The target is XkdH, a protein of the phage-like element PBSX from Bacillota. Its binding site joins a helix near the start of the chain to a stretch of sheet and a neighbouring loop.

Target sequence: MSYEKLLTHECDIYHLKTKFNDDSGFGIPAEDRQEEYYYEEVPDVKATKCYFVSKSQSIVQGEPNTEVVEAWLVHFFLTEDIRTNSKVIWDGVAYKTQKPRKIRNHHQEVVLIRRDNL

Starting minibinder, 94 residues: GYFELYEYDEENNATLYVEIEEYDDGTGRYLLNYENYGNRIFLDIKAYDDEGNGLFEVIYRPTDDPDDYDNYIKATIPRDDALELIQEELAFVQ

Structure prediction before any mutation:
């Protein structure tokens, strides 16, 4: 339990949700329907203990815009429900998770990404 | 007081070092380093009370990569919490 005491930061986690246009009256297969991705307004995991360890920034040339990519390495307790492409709000700033990596049944580490257009 | 513990594997490589040291002026130093070569386990804790005020500055590296120097948690915690951290992490790697 002492590791959890060191996770002194707090964030809200929202999992990526999918909904479909369910107009099934025309025989259109479900896999051909338009998918929409969204996050709920209420966190799926509220006030999660975590620790933002280190930050990096890079510039990615792209179309139509050049982006600044901000990345944090973040520690979470092993049993927290952290998923790929979750939205994480920390100190009012929104990030997207990459795939969580579990470290030898001790904790998990996740890279959180934020993108800004220049 | 002073306490020290070393452990070695069958090939005589050091795998564990623990130091618990408290001085008459109230300062202290608590260290744990664990490295299990065959299982890729690394753990490093360095905790110091240089002011003798019962608060330890801790650098804690629970990652599995000893070369990832920037991946650490830094905290200021009371003496009893620093000892508990050492004890719990020691029990975890044994």
């Amino acid at each position: 339990m002492s590791y959890e005491k060191l996770l002194t930061h707090e964030c809200d986690i929202y999992h990526l949700k999918t909904k479909f246009n369910d107009d099934s009256g025309f025989g259109i297969p479900a896999e051909d329907r338009q998918e929409e991705y969204y996050y709920e307004e209420v966190p799926d995991v509220k006030a999660t203990k975590c620790y933002f360890v280190s930050k990096s920034q890079s510039i990615v040339q792209g179309e139509p815009n050049t982006e600044v990519v901000e990345a944090w390495l973040v520690h979470f307790f092993l049993t927290e429900d952290i998923r790929t492409n979750s939205k994480v709000i920390w100190d009012g700033v929104a990030y997207k998770t990459q795939k969580p990596r579990k470290i030898r049944n001790h904790h998990q580490e996740v890279v959180l990404i934020r993108r800004d257009n220049l | 007081g002073y306490f020290e513990l070393y452990e070695y594997d069958e090939e005589n490589n050091a795998t564990l070092y623990v130091e618990i040291e408290e001085y008459d002026d109230g300062t202290g130093r608590y260290l744990l380093n664990y490295e299990n070569y065959g299982n890729r386990i690394f753990l490093d804790i360095k905790a110091y009370d240089d002011e003798g005020n019962g608060l330890f500055e801790v650098i804690y590296r629970p990652t599995d990569d000893p070369d990832d120097y920037d991946n650490y948690i830094k905290a200021t915690i009371p003496r009893d919490d620093a000892l508990e951290l050492i004890q719990e992490e020691l029990a975890f790697v044994q």

The target's helix offers S2, Y3, K5 and L6. Its strands present Y51, L73, H75, R101, I103, H106, H107 and E109, and the loop carries R104 and N105. All structures and binding effects here are computed, not measured.

How do L to Y at position 85 and E to N at position 89 rate as changes to the starting binder?

Prediction: Very harmful, most likely. In the binder's helix, L85 rests against target S2 and L6, while E89 hydrogen-bonds to target H106. The mutant has no reliable bound structure. Tyrosine may be too bulky or asparagine too short, and neither is kept.

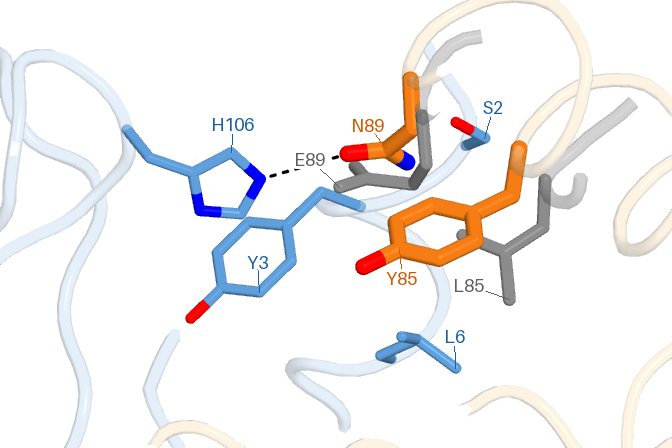
Positions 85 (L to Y) and 89 (E to N), with old side chains gray, new ones orange, and target S2, Y3, L6 and H106 blue. Here and below, any dashes link polar atoms that lie close in one sampled model; the text counts only contacts that most of the models share.

Does the mutant with E to S at position 88 bind more tightly than the starting design?

Prediction: Yes, more tightly. Binder E88, also in the helix, hydrogen-bonds to the backbone and side chain of target S2, which serine only grazes. The contacts do not explain the gain. This mutant becomes the best design so far.

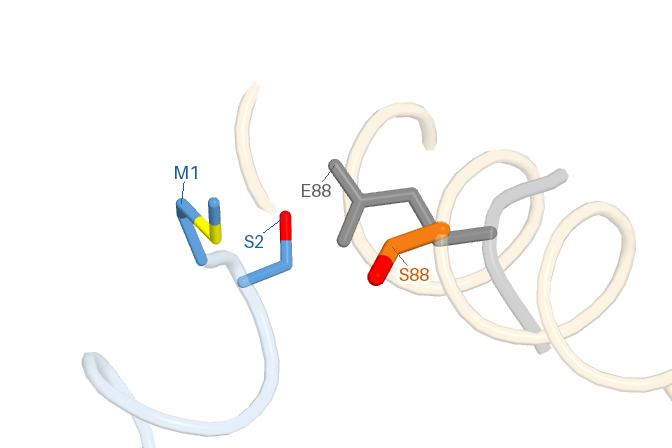
E to S at position 88, with target M1 and S2.

Does R to L at position 40 give better affinity than the best design so far has?

Prediction: No, far poorer affinity. On its binder strand, R40 only brushes target R104, yet the leucine mutant cannot be placed with confidence. So faint a contact does not account for the loss. Arginine stays.

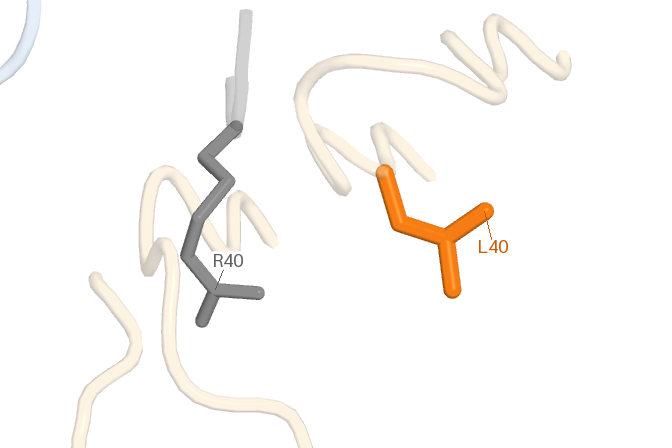
R to L at position 40, overlaid on the earlier design's pose.

What do D to L at position 81 and E to I at position 84 mean for binding?

Prediction: Great harm, most likely. On the binder's helix, E84 forms a salt bridge with target K5, and D81 lightly touches target S2 and K5. No convincing complex emerges for the mutant, perhaps because hydrophobic side chains cannot balance the lysine's charge. Both acids stay.

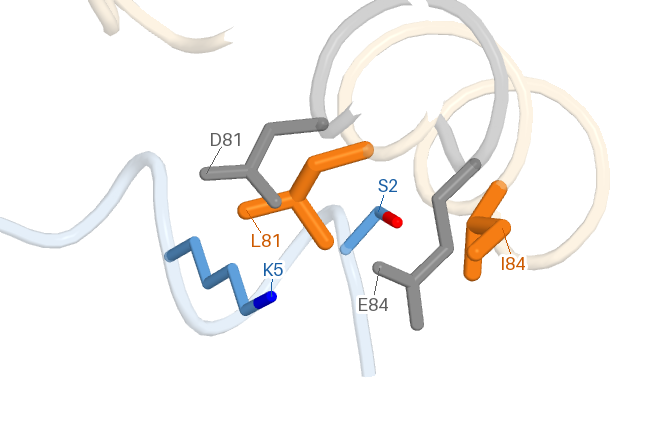
Positions 81 (D to L) and 84 (E to I) on the earlier pose, with target S2 and K5.

With P to A at position 62 and D to E at position 70, does the binder hold on more tightly?

Prediction: No, about as tightly. The binder's strand residue P62 sits against target Y3, H75, H106 and H107, whereas alanine makes only glancing contacts. Either acid at loop position 70 just reaches target V53 and S54. Proline's packing seems dispensable, but neither mutation is adopted.

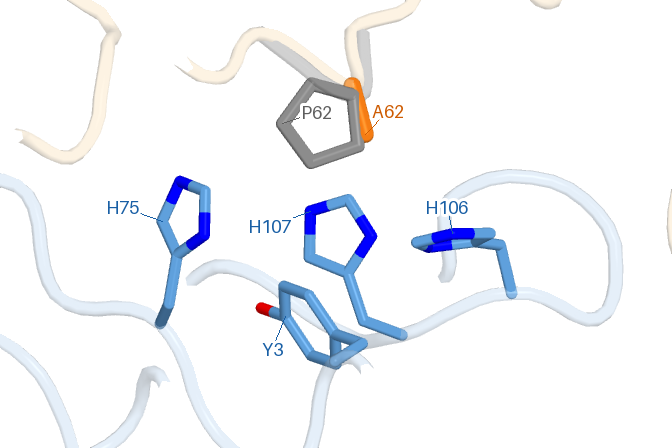
P to A at position 62, with target Y3, H75, H106 and H107.

Do N to S at position 39 and F to N at position 92 improve affinity?

Prediction: No, poorer affinity. Serine gives up the backbone hydrogen bond from the binder's loop to target R104, although binder F42 gains one. In the helix, F92 covers target N105 and H106, while the smaller asparagine scarcely meets H106. Either loss could matter, and the pair is dropped.

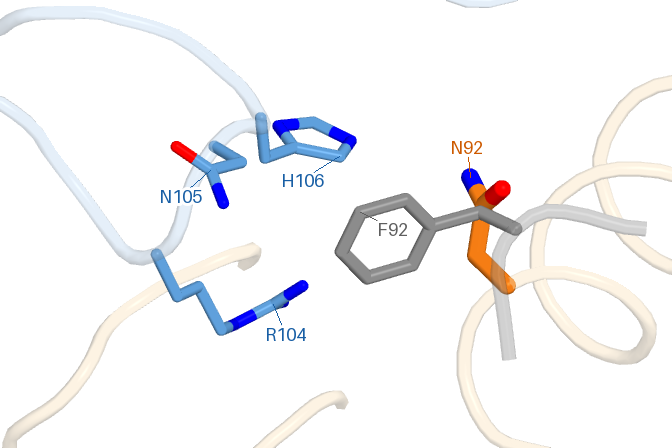
F to N at position 92, with target R104, N105 and H106.

How should we rate N to D at position 12 together with P to F at position 62?

Prediction: Beneficial, most likely. Binder loop position 12 has no lasting target contact in either form. At 62, phenylalanine keeps target H106 and H107 and trades Y3 and H75 for I103 and R104. Binder R40 also gains a backbone hydrogen bond to R104, despite their like charges. The broad ring plausibly helps, though its effect is not isolated. Both mutations carry forward.

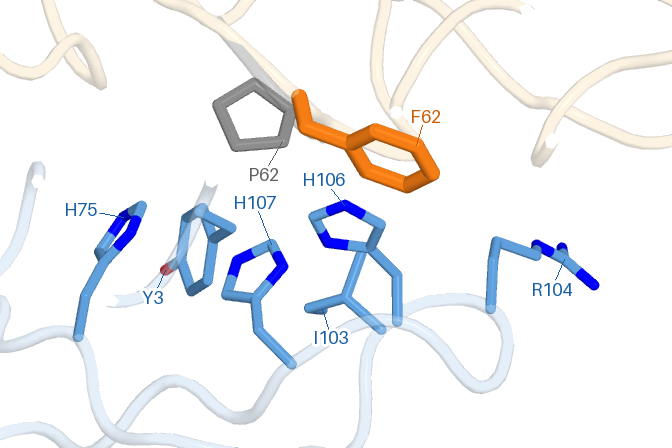
P to F at position 62, with target I103, R104, H106 and H107.

Does a mutant with R to G at position 40 and S to E at position 88 bind more tightly than that design?

Prediction: No, about as tightly. Glycine preserves the backbone bond to target R104, which needs no side chain. Glutamate hydrogen-bonds to target M1 and S2, and binder A75 and I77 settle against target L6, but the salt bridge from binder E84 to target K5 goes. Gains and losses may cancel, and the best design so far stands.

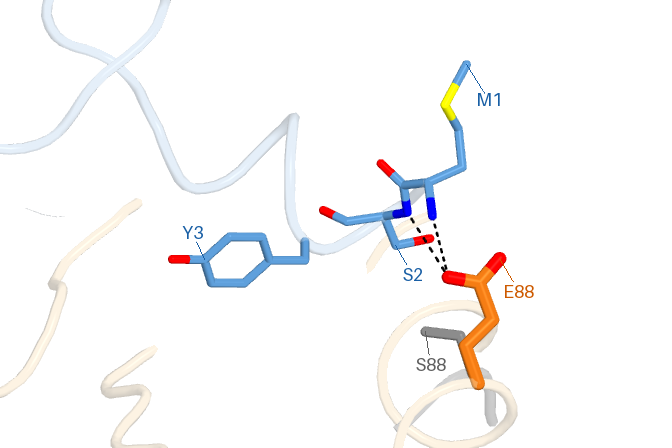
S to E at position 88, with target M1, S2 and Y3.

Is affinity better with Y to F at position 60 and S to E at position 88?

Prediction: Yes, better affinity. Without its hydroxyl, the binder's strand residue 60 leans on target H106 instead of hydrogen-bonding to it, and still meets target Y3 and L6. Binder E88 bonds to target S2, again with added packing at L6 and loss of the E84 salt bridge. Since the previous mutant also has E88, phenylalanine is the likelier contributor, though the glycine there clouds the comparison. Both mutations are kept.

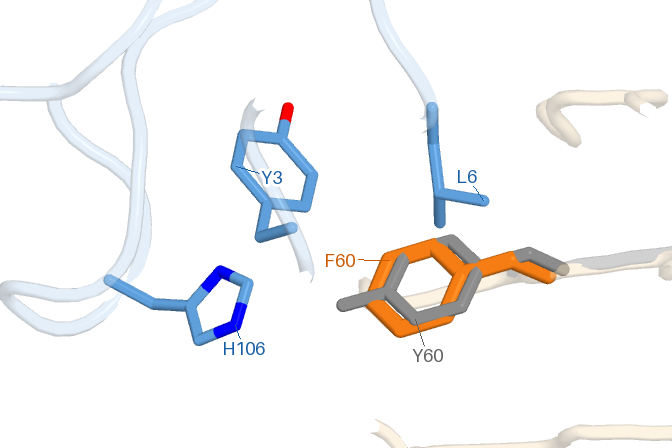
Y to F at position 60, with target Y3, L6 and H106.

How do N to L at position 71 and I to D at position 77 rate for binding?

Prediction: Very harmful, most likely. Binder N71 reaches from a loop to hydrogen-bond with target H75 and E109, and strand residue I77 lies against target L6. The mutant has no dependable pose and is discarded. Leucine cannot make those bonds, and aspartate would put charge beside a hydrophobic residue, so either could be responsible.

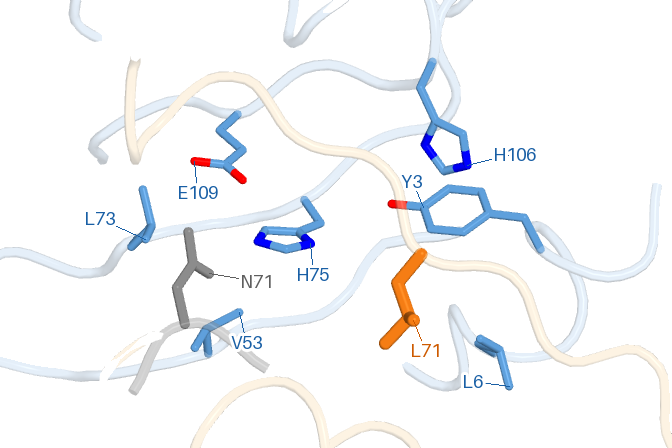
N to L at position 71 on the earlier pose, with target L73, H75 and E109.

Does E to M at position 88 make binding tighter?

Prediction: No, far less tight. Methionine lacks the carboxylate that bonds to target S2, and no trustworthy complex results. Since serine and glutamate are both accepted here, polarity may matter more than any particular hydrogen bond. Glutamate stays.

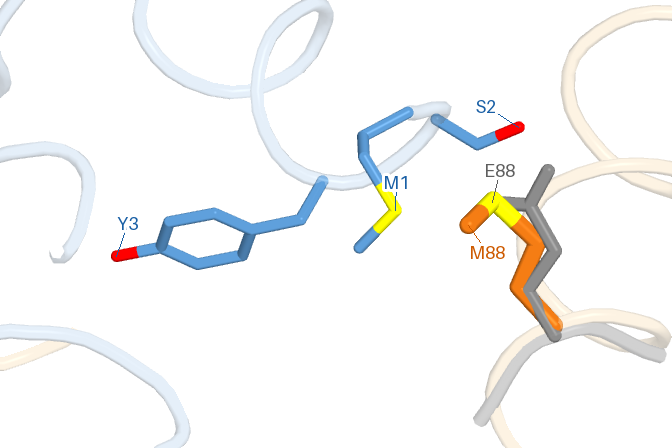
E to M at position 88 on the earlier pose, with target M1, S2 and Y3.

Do D to K at position 64 and I to V at position 77 raise affinity?

Prediction: No, much poorer affinity. The binder's loop residue D64 forms a salt bridge with target R101 and touches I103. The mutant's placement is uncertain, but lysine would face a like charge, and valine would have less reach toward target L6. Charge reversal seems the stronger suspect, and neither mutation is kept.

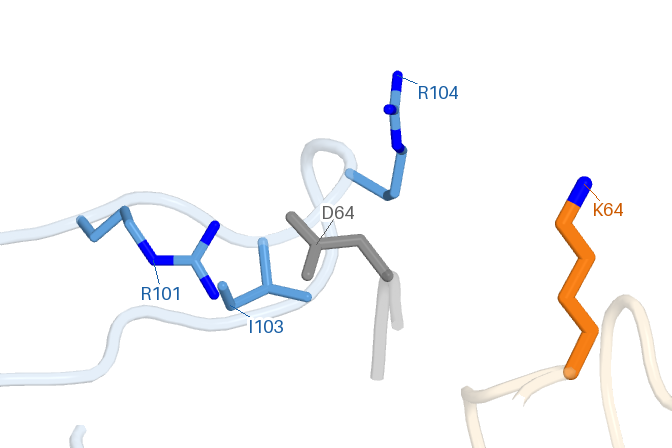
D to K at position 64 on the earlier pose, with target R101, I103 and R104.

What is the effect of N to M at position 71 with D to P at position 81?

Prediction: Very harmful, most likely. Methionine still lies against target L73 but loses the hydrogen bonds to H75 and E109. Proline touches target K5 without the salt bridge that D81 now makes, and may strain the binder's helix. Binder I77 also leaves target L6. The pair is rejected.

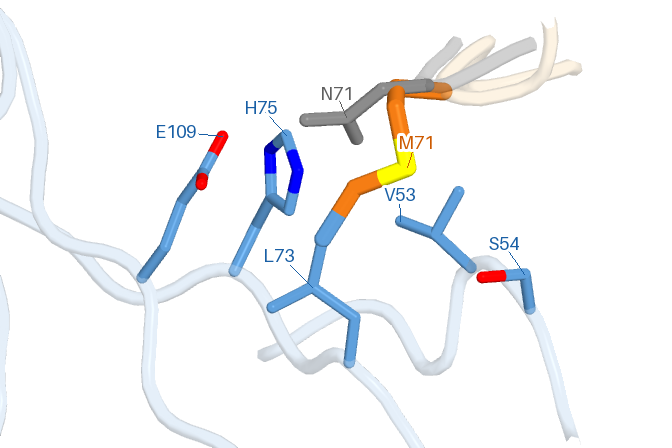
N to M at position 71, with target L73, H75 and E109.

Does the mutant with F to R at position 62 and E to M at position 89 bind more tightly?

Prediction: No, far less tightly. Of the ring's target partners, arginine retains only H106, and its charge may suit the neighbourhood of R104 poorly. Methionine forfeits the hydrogen bond to H106. The backbone bonds from binder N39 and R40 to R104 disappear, while binder Y37 gains one. Neither mutation carries forward.

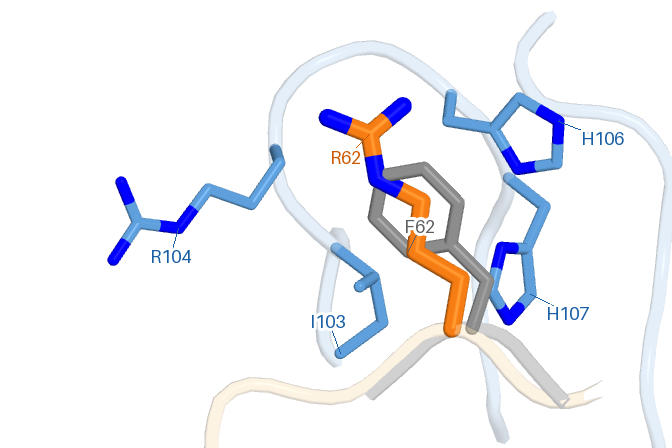
F to R at position 62, with target I103, R104, H106 and H107.

Do R to Q at position 40 and F to V at position 60 give better affinity?

Prediction: No, poorer affinity. Glutamine removes the like-charge pairing with target R104, but the backbone bond goes too. Valine reaches target L6 and misses Y3 and H106, which suggests it is too small to span the patch. The best design so far is unchanged.

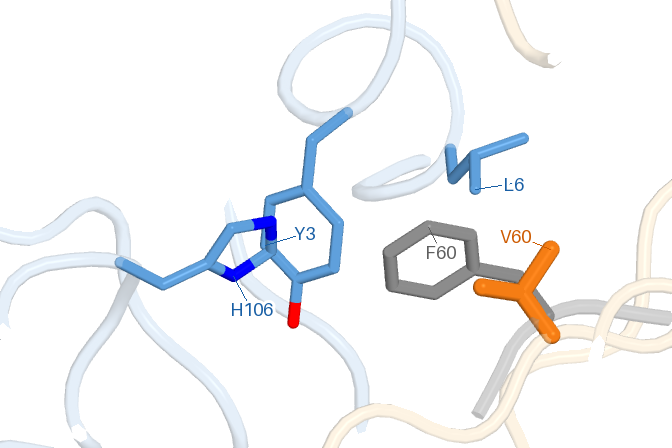
F to V at position 60, with target Y3, L6 and H106.

How does F to Y at position 62 rate as a modification?

Prediction: Harmful, most likely. Tyrosine meets the same target residues, I103, R104, H106 and H107, but binder R40 loses its backbone bond to R104. The added hydroxyl gains no hydrogen bond to the target and may disturb the local fit. Phenylalanine stays.

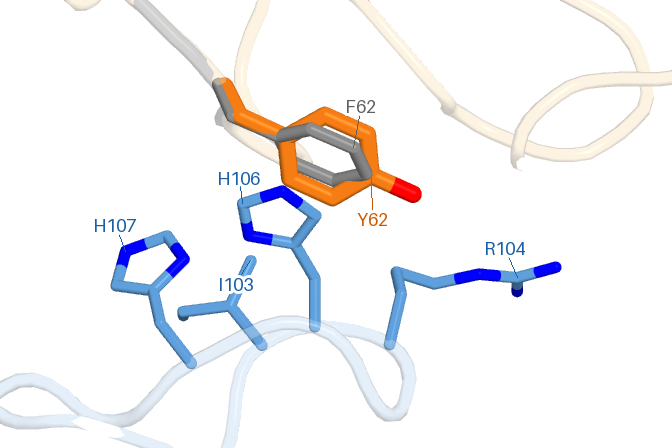
F to Y at position 62, with target I103, R104, H106 and H107.

Does N to D at position 53 tighten binding?

Prediction: No, it is about as tight. Neither residue in this binder loop keeps contact with the target, so the new charge probably has little to act on. The mutation is not adopted.

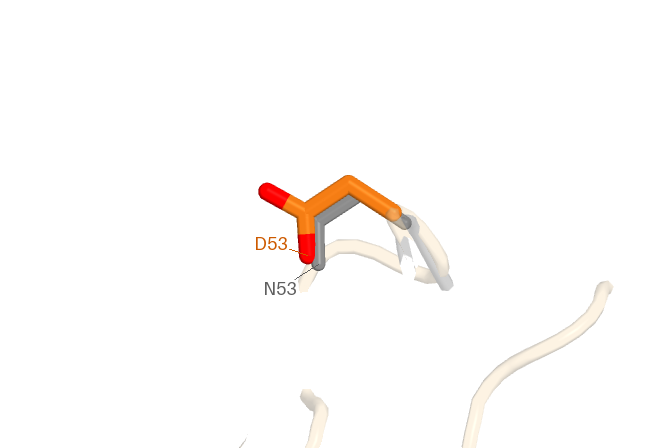
N to D at position 53 of the binder.

Does affinity improve with N to D at position 71 and F to I at position 92?

Prediction: No, far poorer affinity. Aspartate keeps its contacts with target L73 and H75, but sets a negative charge beside E109, where asparagine can donate a hydrogen bond. Isoleucine holds target H106 and loses N105. Binder D68 no longer sits near the like charge of E109, which apparently does not compensate. Both mutations are dropped.

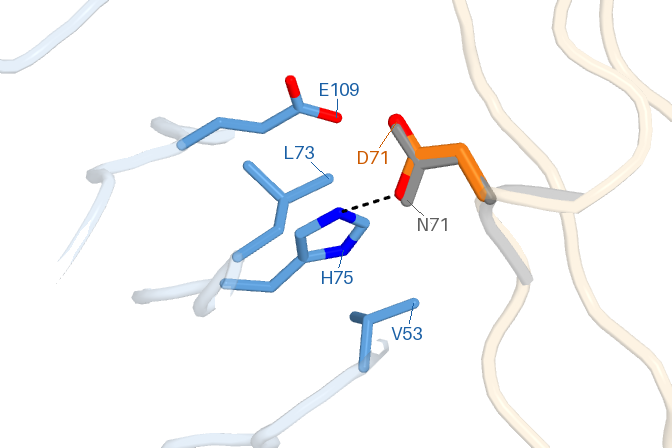
N to D at position 71, with target L73, H75 and E109.

The best design overall carries N to D at position 12, Y to F at position 60 and P to F at position 62, with position 88 back at glutamate. It is predicted to bind far better than the start, with a confidently modelled interface.

Final sequence: GYFELYEYDEEDNATLYVEIEEYDDGTGRYLLNYENYGNRIFLDIKAYDDEGNGLFEVIFRFTDDPDDYDNYIKATIPRDDALELIQEELAFVQ

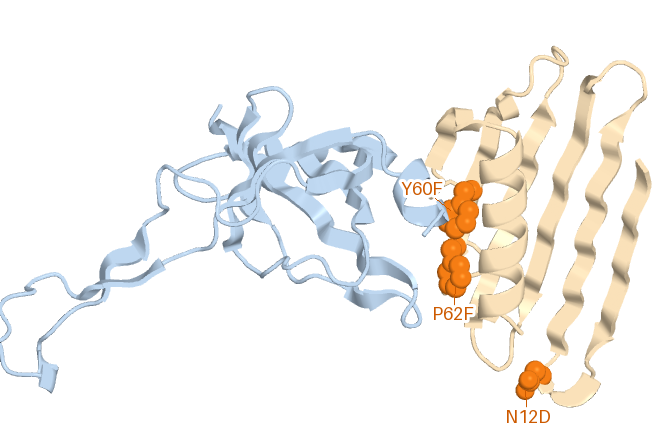
The final complex, with the target pale blue, the binder pale orange and side chains that differ from the start as orange spheres.

What, then, does XkdH want from a binder? The predictions favor phenylalanine at binder position 60, across target Y3, L6 and H106, and at 62, against target I103, R104, H106 and H107. Binder I73, A75, I77 and L85 add hydrophobic cover for target L6, and F92 covers target N105 and H106.

Around this packing, they favor matched polar partners: asparagine at 71 for target H75 and E109, an acid at 64 for target R101, acids at 81 and 84 near target K5, glutamate at 89 for target H106, and serine or glutamate at 88 beside target S2. The binder's backbone at 39 and 40 holds target R104.

Single mutations argue against leucine at 40, tyrosine at 62 and methionine at 88. Paired mutations warn, less specifically, against replacing the rings at 60 or 92 with smaller side chains, putting positive charge at 62 or 64, removing the helix acids, or exchanging the amide at 71 for a hydrophobic or acidic group.